# Reshaping a minibinder against a Bacteroides discoidin-domain protein

The target was a discoidin domain-containing protein from the gut bacterium Bacteroides thetaiotaomicron, possibly just one domain of it.

Target sequence: MKHSPPGNYLLPVSLGGLSGQGDASINIDKETVANYFVIKQGGPINRDHWTVTANTEEKTGEVSAAYPHNGQTISLIDGEINTFWHSKWQGGEVAPPYEIILDMGKENSVSQLGLIARQNALTSMNLEIYAGDDGETWNLIGKYFFDGSIKTEQMVPVKACDARWIRIYIPTLGSGSSVGHLAEIYVYGTDK

Starting minibinder, 64 residues: MEIQVVAMNKKIAKKILKKLKEKGITEKALSKMPEGRYYLEIEDYNVVITIKSDGKVIINVGEK

Modelled complex:
Amino acid sequence: MKHSPPGNYLLPVSLGGLSGQGDASINIDKETVANYFVIKQGGPINRDHWTVTANTEEKTGEVSAAYPHNGQTISLIDGEINTFWHSKWQGGEVAPPYEIILDMGKENSVSQLGLIARQNALTSMNLEIYAGDDGETWNLIGKYFFDGSIKTEQMVPVKACDARWIRIYIPTLGSGSSVGHLAEIYVYGTDK
Amino acid sequence: MEIQVVAMNKKIAKKILKKLKEKGITEKALSKMPEGRYYLEIEDYNVVITIKSDGKVIINVGEK
């Protein structure tokens, strides 16, 4: 199958043409769910020992008294939805590619990321997610279109693996976007 | 019920919904699923289905 080009499609689906509506008994219960799914258990991986860097950040232009590190890459792991990493824009907007490198401090089981957009602006981003053990060599574990209009946590599924390092590579932005920003990164492992 | 599907494009979103229906995971079935996150693989895609506490369903689709 041919890959569709990167895009900005979001389907808030009222399943009219695809509806499986009816009283025909598709009885989905816990046993049936277990036959098809890896079921979530537990919350995100603890972030206390993480370090995060980016190839560009706005160090001072987003800072405020309430949020003295806003714009800086550390905002991605500070637990505050109202702060964000921002690509540099003072002196000229820095264009993609952007790169965010996360060291979780130890190897973890990884099956998905949780990303939260900057709350008061919109940037959609085409993501490539890589896993690594040494911060220098990388294995691609997934591609995802991040829709910056969604303000709740967006789950980003990836190939399940063990990794210490996560690289979020952003080669291109969605239509109408010109800068990078993101509020929070969470990582989730696989529980069975 | 309203199901939000986040995918690279509309064609992929519709394909995932069709494949879920073939597995018996229809809108009606989703309405009966407990709150939680459900991971599965469909062809070249990784899929997470989130059932929120208020019953909202979100399907996030990534490419392998």

The site ran from the target's N-terminal loops, past Phe37, to a patch of strand and loop bearing Tyr144, Met155 and Pro157. Every structure and binding effect described here was computed, not measured. Each mutant was built on, and compared with, the best design so far, called the reference. Mutated residues always belong to the binder, and their contact partners to the target.

## 1. K21R

Lys21, in the first helix, hydrogen-bonded to the target's Ser19 backbone and lay against Gly20. The K21R mutant was predicted to bind about as avidly as the reference and was not kept. Arginine gave up those contacts and only grazed Ser25, suggesting that they contributed little.

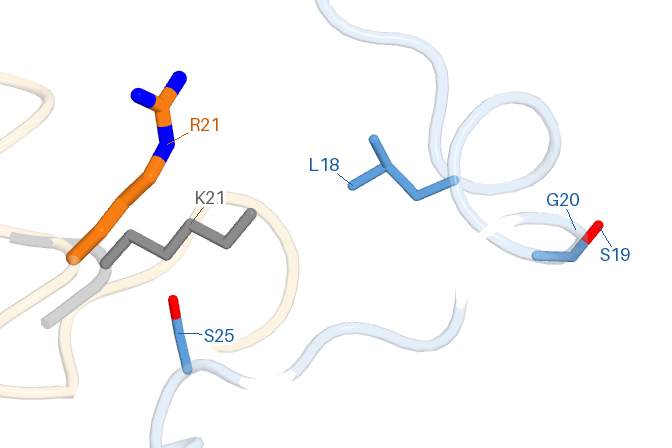
K21R near target Ser19, Gly20 and Ser25, with the old side chain gray, the new one orange and target residues blue. The close-ups each come from a single predicted structure, whose polar contacts are dashed; the text follows the consensus of the predictions, so the two can differ.

## 2. K10Y+L17H+R37Y

In the first helix, Lys10 rested on the target's Tyr9, and Leu17 on Leu15 and Leu18. Arg37, in the second strand, hydrogen-bonded to Gln112 and packed against Met155 and Tyr188. Carrying K10Y+L17H+R37Y, the binder improved in predicted binding and became the reference.

Tyr10 stayed on Tyr9, while His17 had no steady partner. Tyr37 lay against the target's Lys40, Gln112, Met155 and Tyr188 and made a backbone hydrogen bond with Lys40. An aromatic ring plausibly suits these partly nonpolar surroundings, but the gain cannot be assigned to any one mutation.

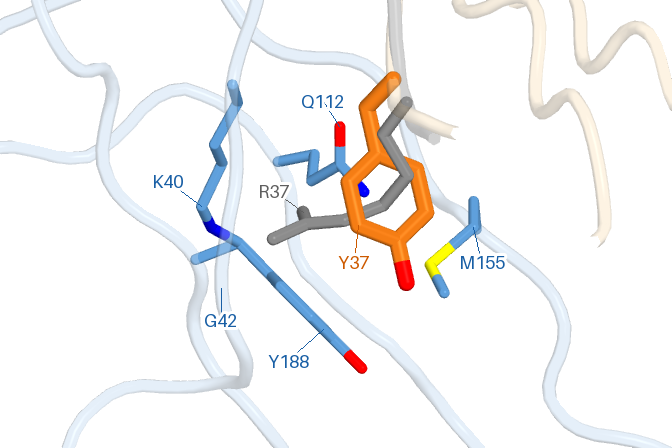
R37Y among target Lys40, Gln112, Met155 and Tyr188.

## 3. I3Y

Ile3, in the first strand, had no persistent contact with the target. With I3Y, modelled binding was essentially unchanged, and the reference stood. The pose shifted, but tyrosine merely brushed the target's Leu11 and Val13, probably burying too little surface to matter.

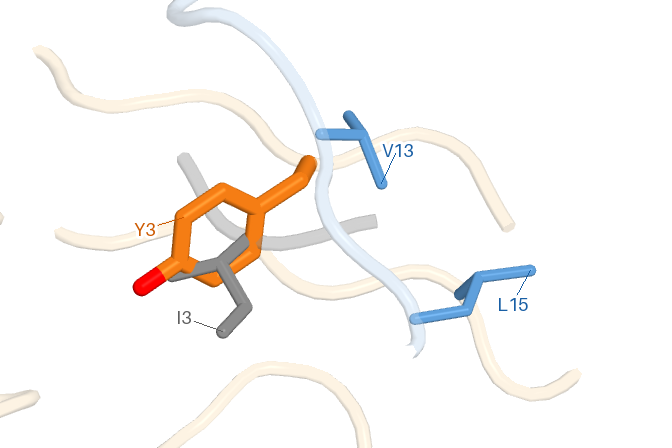
I3Y beside target Val13 and Leu15.

## 4. N46L

Asn46, in the third strand, sat against the target's Pro157. Compared with the reference, the N46L binder showed a gain in predicted affinity, and the mutation was carried forward.

In a shifted pose, leucine covered Pro157, Val158 and Lys159. Proline, valine and the stem of lysine all offer hydrocarbon surface, which likely favors leucine over an amide that is costly to strip of water.

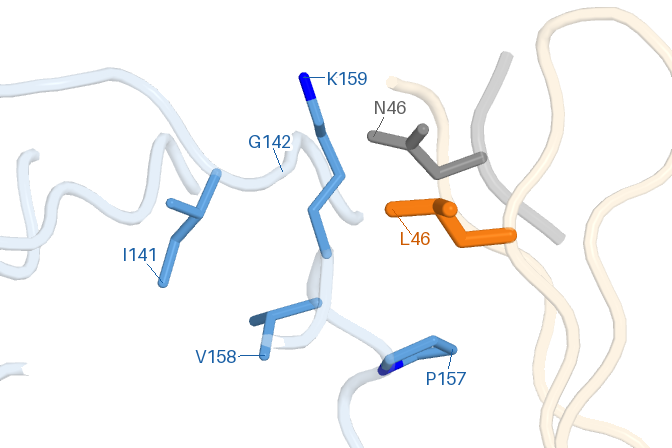
N46L beside target Pro157, Val158 and Lys159.

## 5. I25L+Y37I+Y38F

The loop residue Ile25 leaned on the target's Phe37. In the second strand, Tyr37 now touched Met155 and Tyr188, and Tyr38 touched the target's Phe37 and Ile39. Together, these mutations were expected to make the binder stick less tightly, and they were dropped.

Leu25 and Phe38 still reached the target's Phe37, but Phe38 lost Ile39, and Ile37 retained only Tyr188. The pose moved, and binder Thr26 left target Ile26. Thinner packing may explain the loss, though no single mutation was isolated.

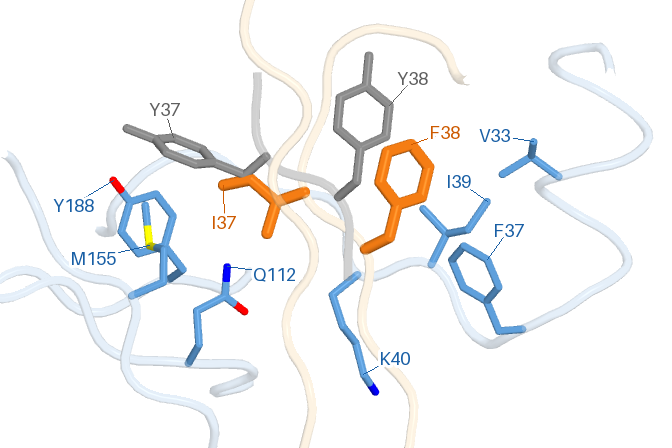
Y37I and Y38F with target Phe37, Ile39, Met155 and Tyr188.

## 6. V48W

Val48, in the third strand, fitted against the target's Gln112 and Pro157. The V48W mutant was predicted to bind far less avidly than the reference and was discarded.

Tryptophan kept both partners and added Lys40 and Ser111, yet the pose shifted and binder Thr26 lost its contact. The indole was probably too bulky for a space that valine already filled, so touching more residues did not mean fitting better.

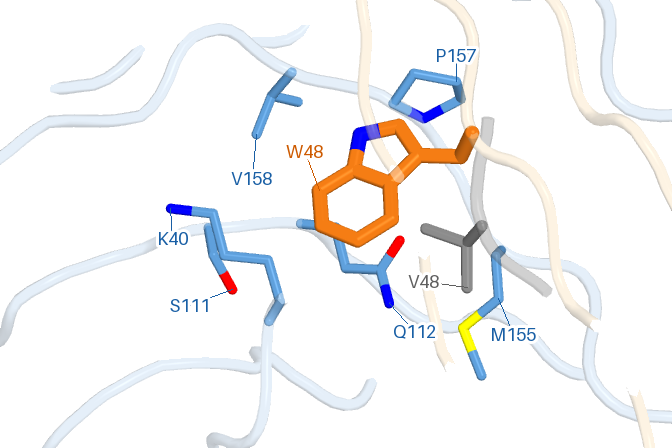
V48W among target Lys40, Ser111, Gln112 and Pro157.

## 7. T50Y

Thr50, further along that strand, only skimmed the target's Met155. Carrying T50Y, the binder was severely impaired in computed binding, so the reference stayed.

Tyrosine found no stable partner. As the pose changed, binder Thr26 parted from target Ile26, and binder Val48 from target Gln112. The ring may have had no room to settle without displacing the binder.

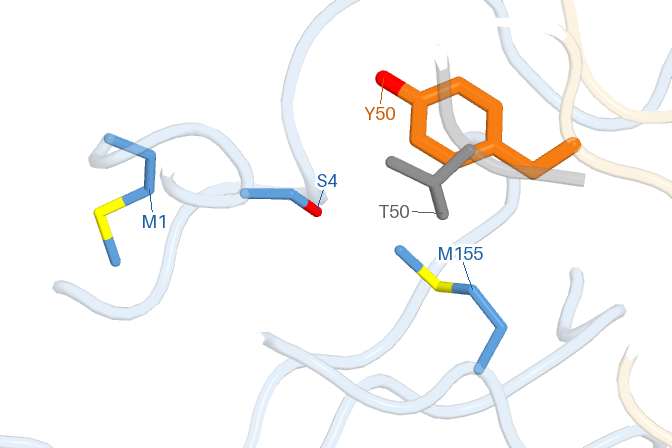
T50Y near target Met155.

## 8. H17E+A29P+G36I

His17 in the first helix and Gly36 in the second strand had no regular partners, while Ala29, in the second helix, touched the target's Ile28. With H17E+A29P+G36I, predicted binding weakened sharply, and the set was rejected.

The binder took a different pose, with Glu17 and Pro29 making no steady contact and Ile36 scarcely reaching Ile39. Proline can disrupt a helix, and isoleucine cannot adopt many of glycine's backbone conformations. Either could have contributed, as could the new charge.

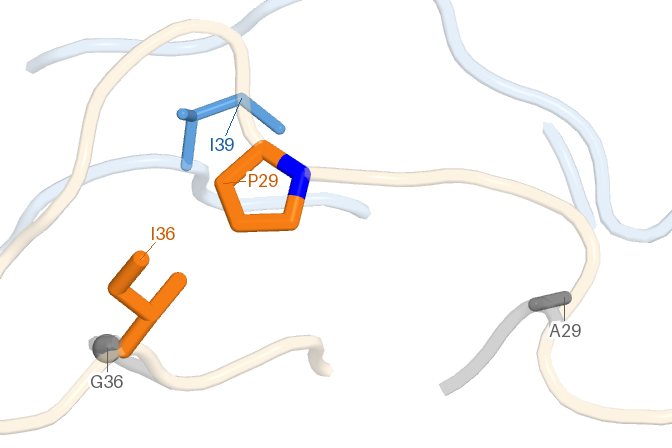
A29P and G36I with target Ile39, the old binder superposed on the new pose.

## 9. Y37L

Tyr37, in the second strand, rested on the target's Met155 and Tyr188. Relative to the reference, the Y37L binder showed no real change in predicted affinity, and tyrosine was retained.

Leucine packed against Lys40 and Tyr188 and hydrogen-bonded through its backbone to Lys40, perhaps offsetting the departure from Met155 and contacts lost at binder Thr26 and Val48. An aromatic ring therefore seemed dispensable here. Isoleucine might suit the position less well, but it had been tried only alongside other mutations.

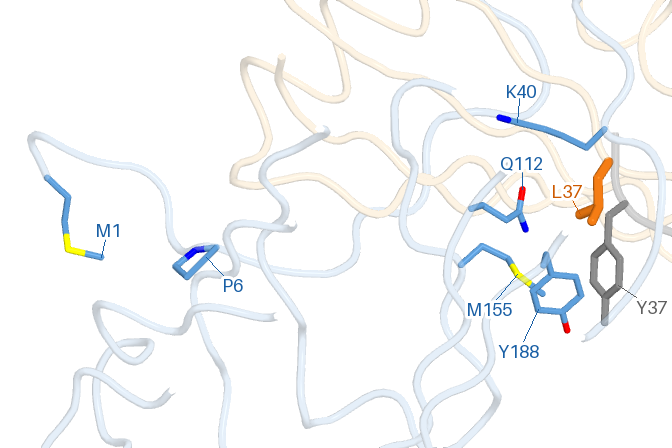
Y37L with target Lys40, Met155 and Tyr188.

## 10. E63F

Glu63, in the fourth strand, formed a backbone hydrogen bond with the target's Lys143. Put simply, E63F was predicted to make the binder stick more tightly, and this mutant became the reference.

Phenylalanine preserved the bond and laid its ring against Lys143 and Tyr144, likely adding nonpolar burial to the strand pairing. The pose also adjusted: binder Tyr37 regained Gln112, binder Glu41 formed a salt bridge with target Lys159, and binder Val48 left Gln112. Some of the benefit may thus have been indirect.

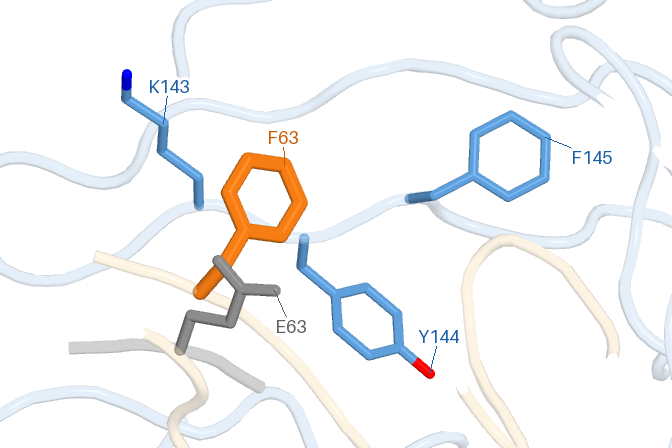
E63F beside target Lys143, Tyr144 and Phe145.

## 11. A7S

Ala7, in the loop after the first strand, made no lasting contact. The A7S mutant was expected to bind much as the reference did and was not adopted. Serine made a backbone hydrogen bond with the target's Gly7, and binder Lys64 came against target Lys159. Neither contact brought an evident benefit.

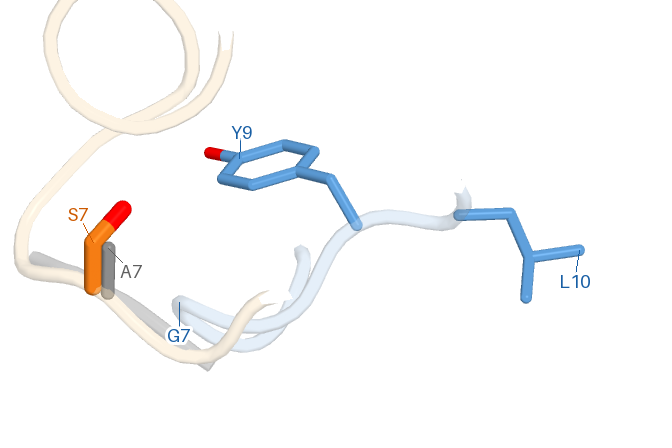
A7S near target Gly7, Tyr9 and Leu10.

## 12. E2A+N60I+F63Y

Glu2, in the first strand, had no steady partner. In the fourth, Asn60 hydrogen-bonded to the target's Tyr144 and packed on Met155 and Pro157, while Phe63 held Lys143 and Tyr144. Carrying E2A+N60I+F63Y, the binder was greatly impaired in predicted binding, and the reference was kept.

No reliable pose emerged, so new contacts could not be read. Isoleucine cannot make asparagine's side-chain hydrogen bonds, which makes N60I a suspect, but the other mutations were not ruled out.

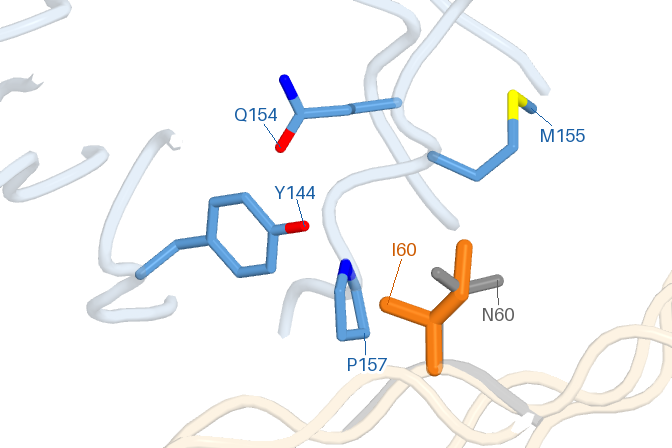
N60I with target Tyr144, Met155 and Pro157.

## 13. V5I+Y38F+Y39F

Val5, in the first strand, lightly touched the target's Leu11 and Val13. In the second, Tyr38 packed on the target's Val33, Phe37 and Ile39, while Tyr39 paired backbones with Val38 and touched Val38 and Lys40. With V5I+Y38F+Y39F, modelled binding stayed about level, and none of the mutations was kept.

In a shifted pose, Ile5 packed on Leu11 and made a backbone bond with Tyr9. Phe38 kept only the target's Phe37, and Phe39 lay against Val38, Ser111 and Gln112 without the backbone bond. The Glu41 salt bridge also disappeared. Gains and losses may have cancelled, and neither tyrosine hydroxyl appeared essential in this combination.

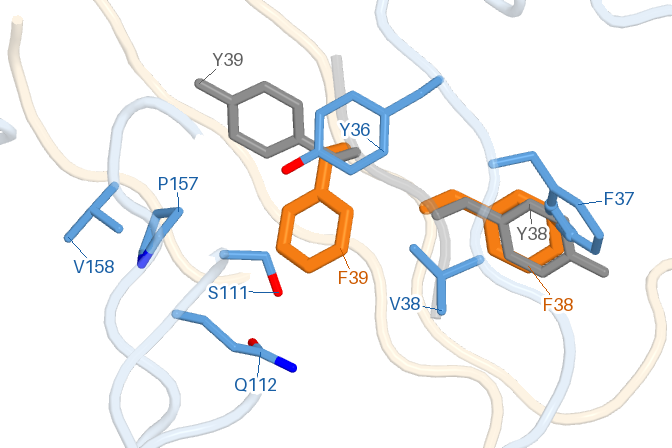
Y38F and Y39F with target Phe37, Val38, Ser111 and Gln112.

## 14. K32W

Lys32, in the second helix, just reached the target's Asn27 and Ile28. Against the reference, the K32W binder showed little change in computed affinity and was set aside. Tryptophan settled on Ile26 and Asn27, but the pose moved and binder Lys28 lost target Asp23, possibly an even trade.

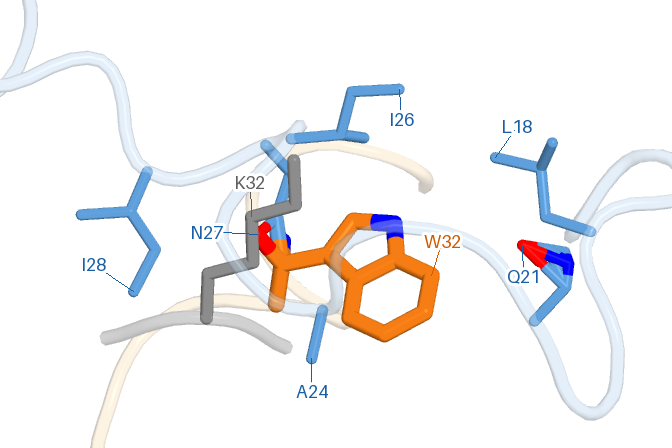
K32W near target Ile26, Asn27 and Ile28.

## 15. Y10E

Tyr10, in the first helix, no longer had a steady contact with the target. Y10E was predicted to leave the binder sticking about as tightly as before, so it was not retained.

Glutamate touched the target's Tyr9 and engaged it in a hydrogen bond involving backbone, while binder Lys28 reached target Ile26 and binder Lys64 reached target Lys159. Such tolerance of a very different side chain suggested that position 10 contributed little at this stage.

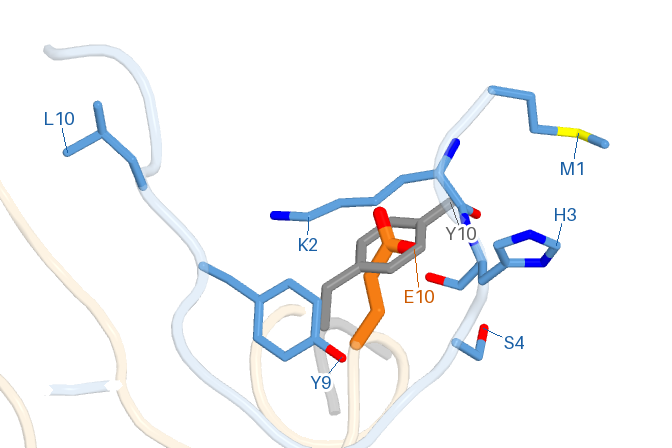
Y10E near target Ser4, Tyr9 and Leu10.

## What this target wants from a binder

The best design carried K10Y+L17H+R37Y+N46L+E63F. It was predicted to bind far better than the start, with a confidently modelled interface.

Final sequence: MEIQVVAMNYKIAKKIHKKLKEKGITEKALSKMPEGYYYLEIEDYLVVITIKSDGKVIINVGFK

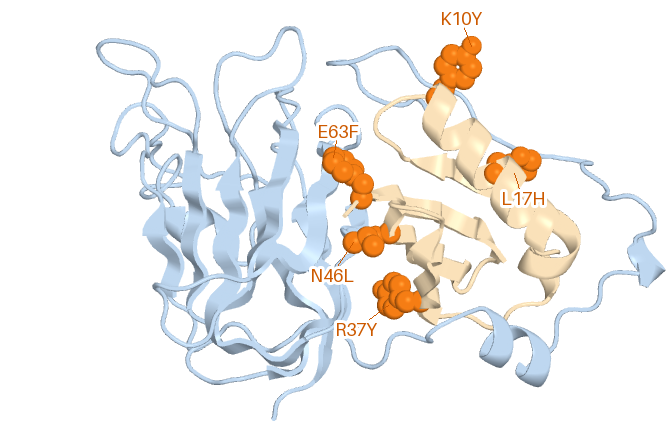
The final complex, with the target pale blue, the binder pale orange and side chains differing from the start as orange spheres.

The predictions favor backbone pairing supported by well-fitted nonpolar side chains. Binder positions 37, 39 and 63 paired with target Lys40, Val38 and Lys143, respectively. The clearest preferences were leucine at 46, over the target's Pro157 and Val158, and phenylalanine at 63, against Lys143 and Tyr144. Position 37 accepted tyrosine or leucine beside Tyr188.

Binder Ile25, Met33, Tyr38, Leu40 and Ile49 formed a hydrophobic cluster around the target's Phe37. That cluster seems worth preserving, as does Asn60 with its hydrogen bond to Tyr144, although neither was tested in isolation.

The models favor small side chains at 48 and 50, where bulky aromatics were very costly. More tentatively, they argue against combining a proline in the second helix with a bulky replacement for Gly36. The substitutions tried alone at positions 3, 7, 10, 21 and 32 made little difference to predicted binding, even when they added contacts.